Tuning a minibinder against a Hyphomicrobiales S24/S26 peptidase domain

The binder covers an exposed strand edge and the largely hydrophobic surface on either side of it. That surface belongs to a Peptidase S24/S26A/S26B/S26C domain-containing protein from Hyphomicrobiales, and the sequence here may be just one domain. All structures and effects on binding below are computed, not measured.

Target: MRPVYRPGDIVVVSPAASLRKGDRVIVKTREGEVLAKELVRRTTRAVELRSLNPEYEDRSLSAADVLWIARIIWASQ

Starting 85-residue minibinder: SKKKRLYEKMLQLRLFRFPKGGGASAEEVTPEVGGDALARFFVEEEPEIEDEDEDDEEEAEEAARRLLRRYPSLRRRIRRALAAQ

Computed backbone of the complex, before any changes:
Amino acid sequence: MRPVYRPGDIVVVSPAASLRKGDRVIVKTREGEVLAKELVRRTTRAVELRSLNPEYEDRSLSAADVLWIARIIWASQ
Amino acid sequence: SKKKRLYEKMLQLRLFRFPKGGGASAEEVTPEVGGDALARFFVEEEPEIEDEDEDDEEEAEEAARRLLRRYPSLRRRIRRALAAQ
Repeated sequence: MRPVYRPGDIVVVSPAASLRKGDRVIVKTREGEVLAKELVRRTTRAVELRSLNPEYEDRSLSAADVLWIARIIWASQ
Repeated sequence: SKKKRLYEKMLQLRLFRFPKGGGASAEEVTPEVGGDALARFFVEEEPEIEDEDEDDEEEAEEAARRLLRRYPSLRRRIRRALAAQ
């Protein structure tokens, strides 16, 4: 199965864009990870993220573990 | 002007690259290679835009998408700058 984003791919993100269920996003975690995921749900306490690559796990992060989250507005092929 | 306001919004756009080796974490492209390059290309290649209203942010995002989709030369410039990084 083909990953959505491959090595060398580039994404453009907008920090100011509104986040909606189903958006592809970049998430920076307190641990320093910068992840590309699908936003499933965001509450005041948690962010639920679906993996874009079936080889990787879905993530549920507490809001405190998310430094920022931004919507992907364009991606290279 | 409207074009200048969109330029300023485009400077805020950020670019990320997915590294070789299959790590889960992307890495941010530096502003000089990323948002700054996109905004400068917009100024160079697009005509003056009507000074209209609101949603400058959404218009800047749409303009950026259109440029990246429409102009292979922009995508090549970005890739070339990344290779020099």

At the start, binder R14, F16 and F18 pair through their backbones with the target stretch from G8 to V13. A binder loop meets target V34, while the binder's helices lie against target I73 and W74. Each design is compared with the parent, meaning the best design so far. Mutations are always in the binder, and target residues are labelled as such.

Design 1. F18N+K20R+E61D. In the binder strand, F18 rests against target Y5, D9, V11 and A36. Loop residue K20 grazes target P7, and helical E61 hydrogen-bonds to target S14 and forms a salt bridge with target R71. The design ranks far worse, with no reliable bound arrangement. Losing the phenyl ring from a partly hydrophobic site is a plausible cause, though the shorter acid at 61 could also matter.

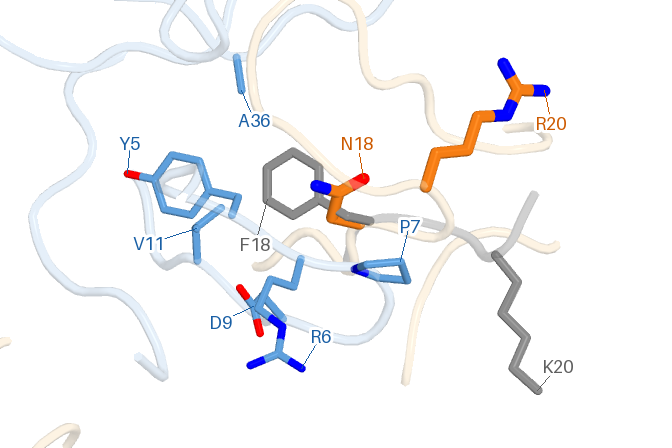
F18N+K20R, with old side chains in gray, new ones in orange, and target Y5, R6, P7, D9, V11 and A36 in blue. Each close-up shows one of several predicted models, with close polar atoms joined by dashes; the text goes by what most predictions agree on, which may be fewer bonds.

Design 2. K20E+A26M+E44R. K20 lies at the edge of target P7, loop residue A26 touches target V34 and shares a backbone hydrogen bond with it, and E44 in the second helix has no lasting contact. The modelled interaction gets stronger, and this becomes the parent. The binder shifts: M26 reaches target I26, V34 and A36, R44 lies against target W74, and R17 picks up target G8 and I10. E20 stays peripheral. The added packing probably outweighs the lost contacts of F18 with target V11 and E61 with target S14, but no single mutation can take the credit.

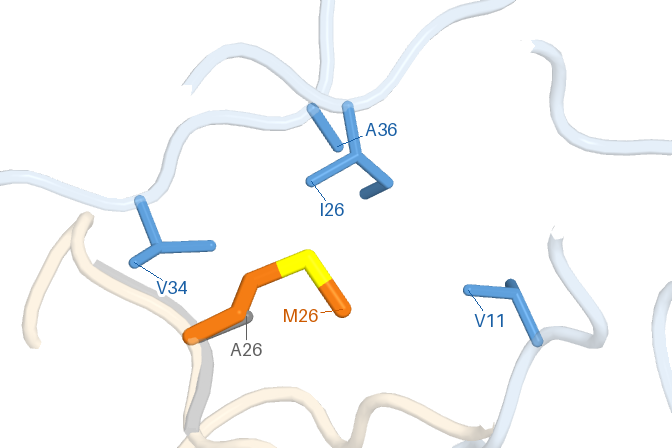
A26M beside target V11, I26, V34 and A36.

Design 3. L13Y+E20R+R40F. L13, just before the strand, sits against target V12, S14 and I73. E20 skims target P7 and G8, and helical R40 skims target W74 and S76. This ranks far worse. Y13 keeps leucine's neighbours, R20 meets target G8, and F40 settles on target W74 while R44 loses it. The contacts do not readily explain so large a drop.

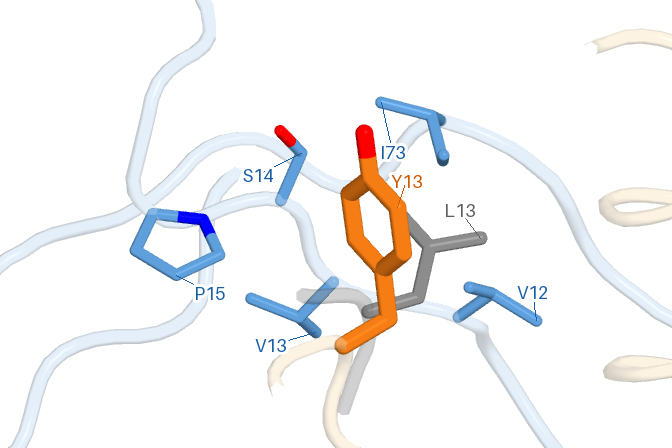
L13Y with target V12, V13, S14, P15 and I73.

Design 4. K9R+R17Q+A24G. Strand residue R17 lies over target G8 and I10. K9 in the first helix only brushes target I73, as loop residue A24 does target V34 and L35. The ranking is essentially unchanged, so the parent stays. Q17 keeps the packing and adds a hydrogen bond to the backbone of target G8, R9 has no persistent partner, and G24 remains marginal. The charge at 17 seems dispensable here.

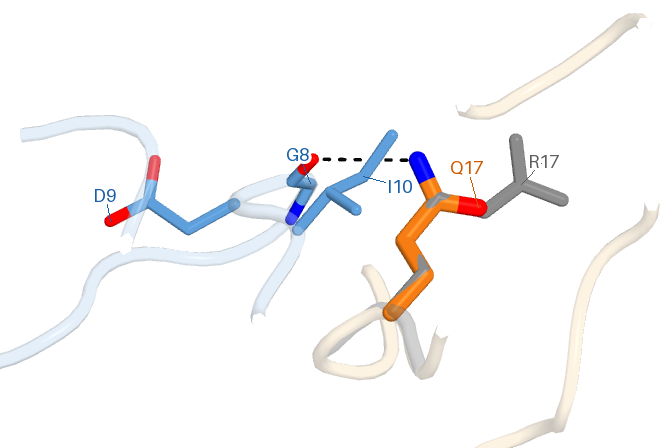
R17Q next to target G8, D9 and I10.

Design 5. L13Q+F18I+S25I. L13 covers target V12, S14 and I73, F18 contacts target Y5, D9 and A36, and loop residue S25 hydrogen-bonds to the backbone of target V34. The modelled interaction gets much weaker. I18 preserves the strand pairing but trades target A36 for target R6 and P7, and I25 loses serine's hydrogen bond. Q13 gains a bond to the backbone of target S14, yet puts an amide on a greasy patch. Any of the three could contribute.

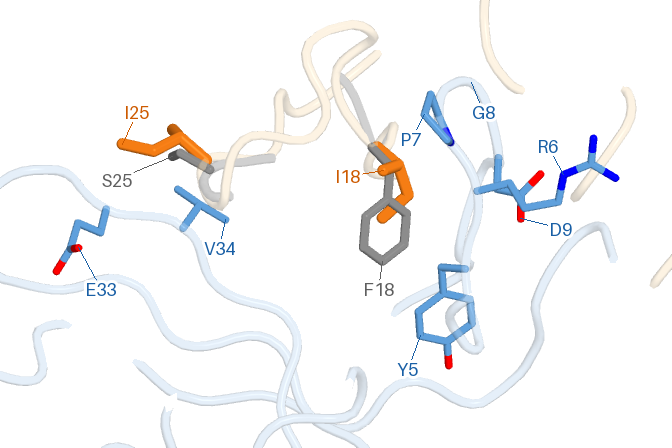
F18I+S25I with target Y5 through D9, E33 and V34.

Design 6. R14Q+F16Y+S25H+F41E. In the strand, R14 leans on target P15 and F16 nestles among target V13, V34 and W68. S25 bonds to target V34, and F41 in the second helix covers target I73 and W74. The result ranks far worse. Q14 and Y16 keep the old contacts, H25 exchanges its hydrogen bond for contact with target E33, and both E41 and R44 lose their hold. A carboxylate likely suits the hydrophobic patch poorly, and the hydroxyl of Y16 may be costly to bury.

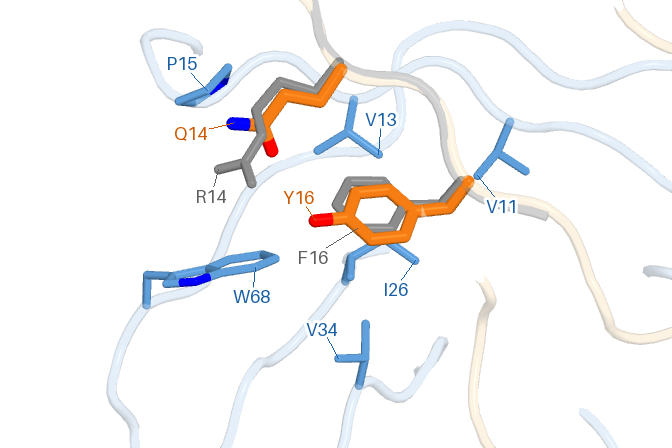
F16Y+R14Q among target V11, V13, P15, I26, V34 and W68.

Design 7. K9P+R14H+F18Y+F41H. K9 is marginal at target I73, R14 touches target P15, F18 meets target Y5, D9 and A36, and F41 lies on target I73 and W74. This ranks far below the parent, and the binder cannot be placed with confidence. Proline may disrupt the first helix, while both phenylalanine sites receive more polar rings.

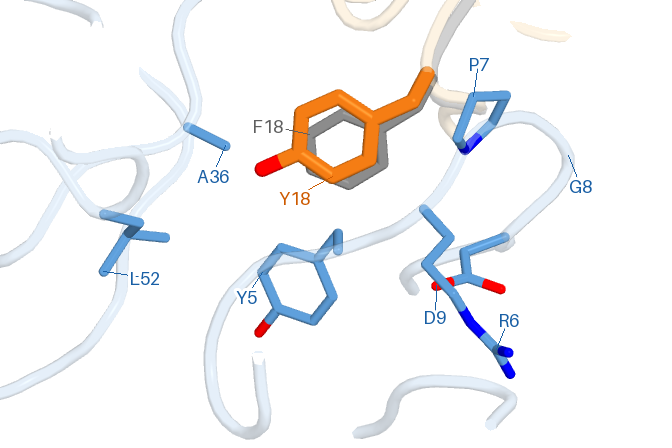
F18Y with target Y5 through D9, A36 and L52.

Design 8. K9A+F18Y+R40K. K9 and R40 make only glancing contact, with target I73 and with target W74 and S76 respectively, whereas F18 is seated against target Y5, D9 and A36. The modelled interaction becomes much weaker, leaving no dependable complex. F18Y is the leading suspect because the other two positions are peripheral. Its site may have no room or partner for a hydroxyl.

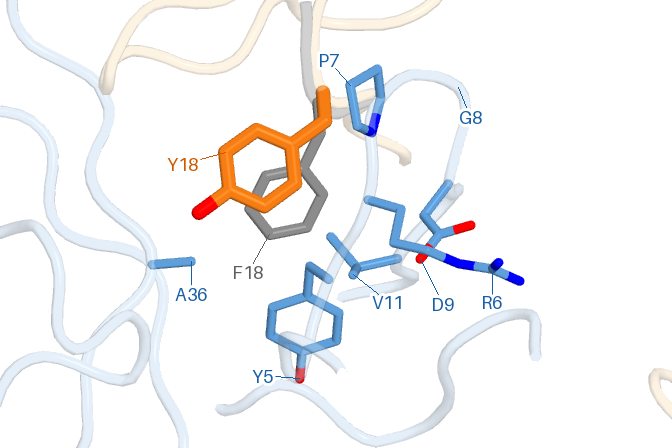
F18Y beside target Y5 through D9, V11 and A36.

Design 9. E20D+A24K+F41I. E20 hovers near target P7 and G8, A24 near target V34 and L35, and F41 presses on target I73 and W74. The design ranks worse. D20 and K24 remain marginal, but I41 has no stable contact, and packing also slips at binder R14, M26 and A37. Hydrophobicity alone seems insufficient at 41, where the shorter, branched isoleucine may lack the ring's reach.

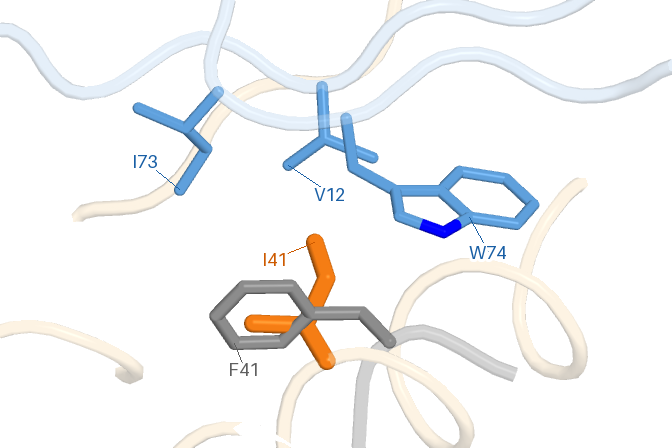
F41I with target V12, I73 and W74.

Design 10. Q12K+F18L+R44Y. Q12 in the first helix brushes target P15 and A16, F18 occupies its site by target Y5 and A36, and R44 lies on target W74. The ranking is far worse, and no trustworthy binding mode emerges. Leucine may not fill the space of a flat phenyl ring, although the other mutations could share the blame.

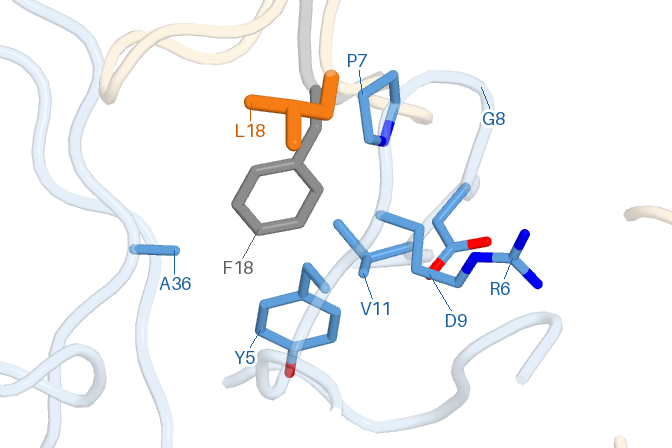
F18L near target Y5 through D9, V11 and A36.

Design 11. K9E+L13N+F41N. All three old residues border target I73: K9 loosely, L13 together with target V12 and S14, and F41 together with target W74. The modelled interaction weakens greatly, and the binder's placement is uncertain. Two small amides probably strip this patch of its hydrophobic cover.

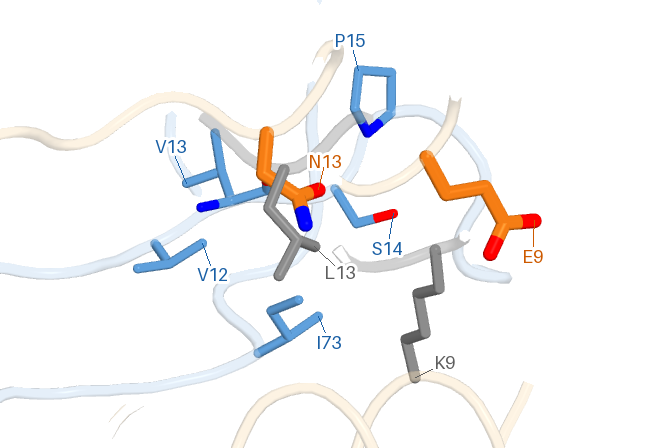
L13N+K9E with target V12 through P15 and I73.

Design 12. S25G+M26Y+A37G. S25 bonds to the backbone of target V34, M26 spans target I26, V34 and A36, and A37 in the second helix touches target I10. This one ranks far worse, without a credible complex to inspect. The glycines may loosen both loop and helix, and a rigid tyrosine may not fit where methionine does.

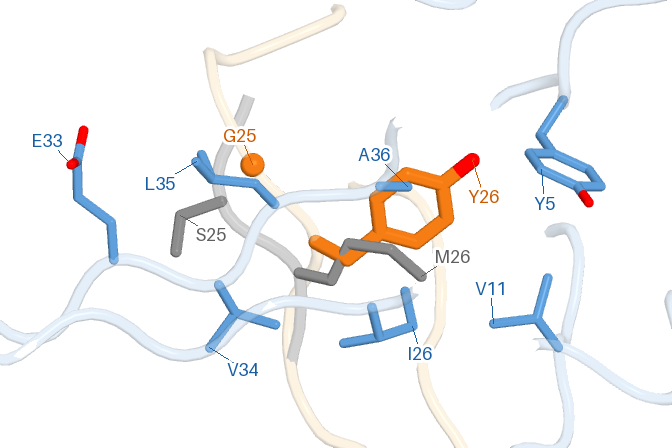
M26Y+S25G beside target Y5, V11, I26 and E33 through A36.

Design 13. F16L+R17H+M26E+F41M. F16 contacts target V13, V34 and W68, next to M26 on target I26, V34 and A36. R17 covers target G8 and I10, and F41 covers target I73 and W74. The modelled interaction is much weaker, with no well-defined docking. A likely reason is that shrinking F16 and charging position 26 both undermine the hydrophobic cluster around target V34.

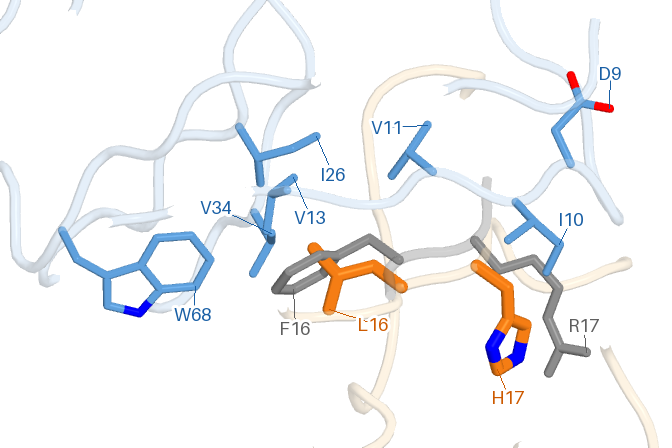
F16L+R17H with target D9, I10, V11, V13, I26, V34 and W68.

Design 14. L13I+R14W+R44A. L13 rests on target V12, S14 and I73, R14 pairs with target V13 and touches target P15, and R44 meets target W74. The design ranks far worse and yields no reliable contacts. Branching near the backbone at 13, bulk at 14 and lost reach at 44 are all possible causes.

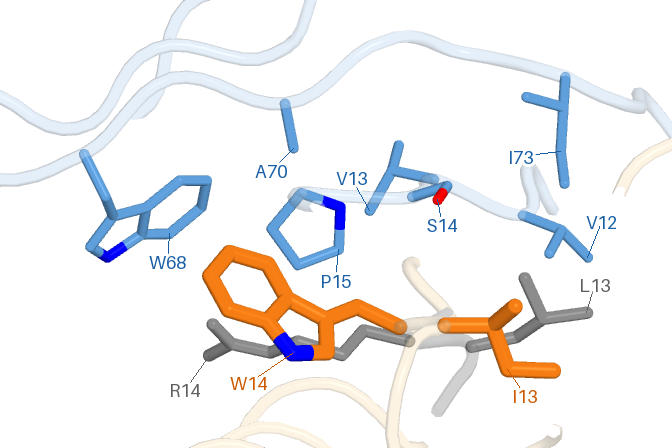
R14W+L13I with target V12 through P15, W68, A70 and I73.

Design 15. G23E+M26A+P47L. Loop residue G23 just grazes target Y56, M26 lies across target I26, V34 and A36, and P47 in the second helix has no regular partner. This ranks better and becomes the parent. E23 forms a salt bridge with target K37, hydrogen-bonds to the backbones of target L52 and N53, and pairs its own backbone with target A36. Binder G22 and S25 now pair with the backbones of target Y5 and V34 respectively, and F18 regains target V11. A26 keeps only target V34. The newly anchored loop probably more than compensates for methionine's lost packing, and removing a helical proline may help too.

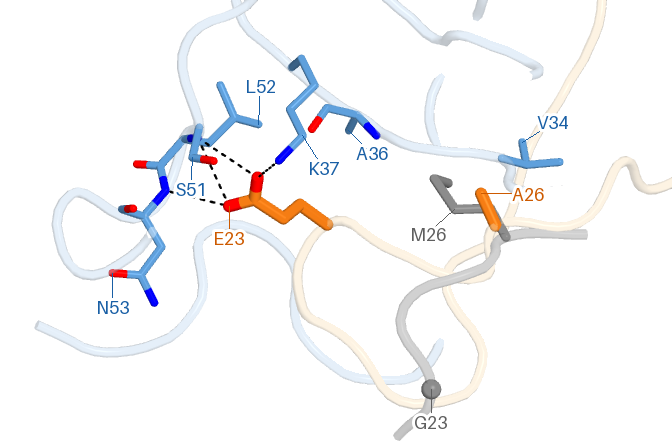
G23E+M26A, with the old binder laid onto the new pose, beside target V34, A36, K37, S51, L52 and N53.

Design 16. Q12W+V33E+E46Y+D55E. Q12 lightly touches target P15 and A16, loop residue V33 skims target I10, and helical E46 and D55 make no sustained contact. The modelled interaction gets stronger, so all four mutations carry forward. W12 merely brushes target P15, the other three have no steady partner, and binder L15 loses target V12. The contacts do not explain the gain, which might arise within the binder's own fold.

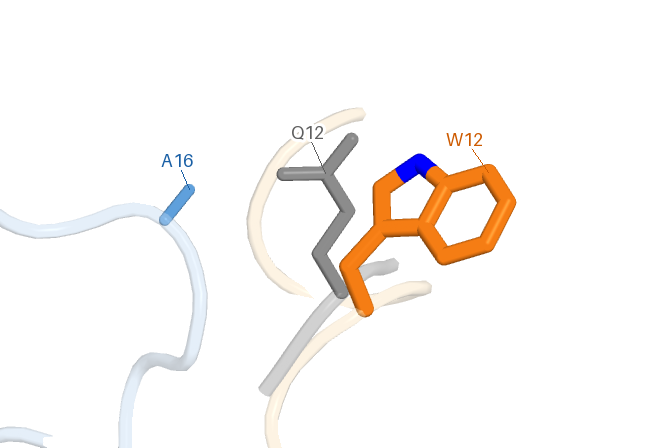
Q12W near target A16.

Design 17. L13R+F16M+G22A+R44F. L13 lies on target V12, S14 and I73, and F16 on target V13, I26, V34 and W68. G22 pairs with the backbone of target Y5, and R44 flanks target W74. Against the new parent this ranks far worse, with no convincing bound structure. A charge at 13 and a missing ring at 16 likely harm packing, and alanine may resist a loop shape that glycine allows.

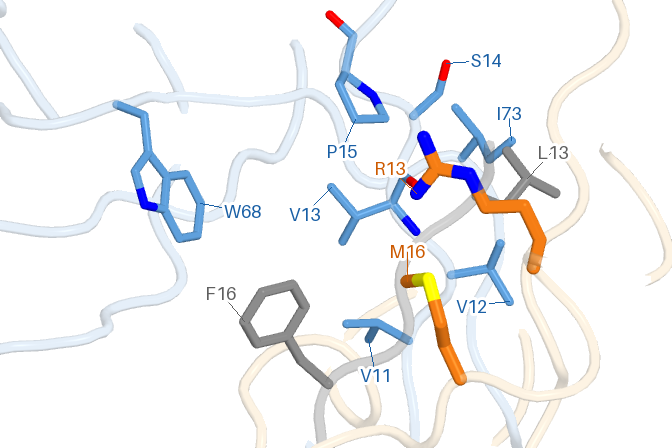
F16M+L13R, laid onto the earlier design's pose, with target V11 through P15, W68 and I73.

Design 18. L13F+E23I+A24S. L13 contacts target V12, S14 and I73, E23 makes polar contacts with target A36, K37, S51, L52 and N53, and A24 sits loosely by target V34 and L35. The modelled interaction gets far weaker. F13 keeps the same neighbours, but I23 moves to target Y5, R6 and L52, S24 takes over the pairing with target A36, and G22 loses its bond to target Y5. Loss of the carboxylate's network is the likeliest cause, perhaps compounded by crowding at 13.

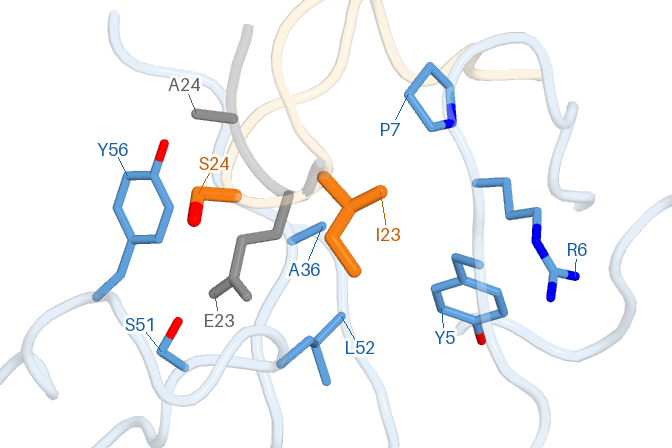
E23I+A24S with target Y5, R6, P7, A36, S51, L52 and Y56.

Design 16 is the best overall. It ranks far better than the start and has a confidently predicted interface. It carries Q12W+K20E+G23E+V33E+E44R+E46Y+P47L+D55E, with position 26 back at alanine.

Final sequence: SKKKRLYEKMLWLRLFRFPEGGEASAEEVTPEEGGDALARFFVREYLEIEDEDEEDEEEAEEAARRLLRRYPSLRRRIRRALAAQ

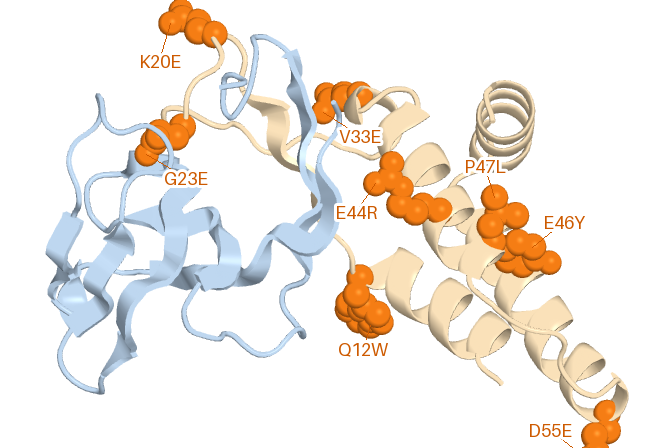
The final complex, with the target pale blue, the binder pale orange, and side chains that differ from the start as orange spheres.

For this target, the predictions favor a binder strand paired along target G8 to V13 and flanked by closely fitting hydrophobic side chains. These are L13 against target V12 and I73, F16 among target V13, I26, V34 and W68, and F18 against target Y5, V11 and A36. In the following loop they favor glutamate at 23, reaching target K37 and the backbone of target L52 and N53, with small residues at 22, 25 and 26 making backbone hydrogen bonds. On the second helix, they favor F41 over target I73 and W74, with the long side chain of R44 alongside.

The changes to avoid are polar or charged groups at the hydrophobic anchors, and a hydrophobic residue in place of E23. Shape appears to matter as well: every design that replaces L13, F16, F18 or F41 ranks lower, even with a similar side chain. Because the mutations always come in groups, these preferences are inferred from combinations, with the best support where the same pattern recurs.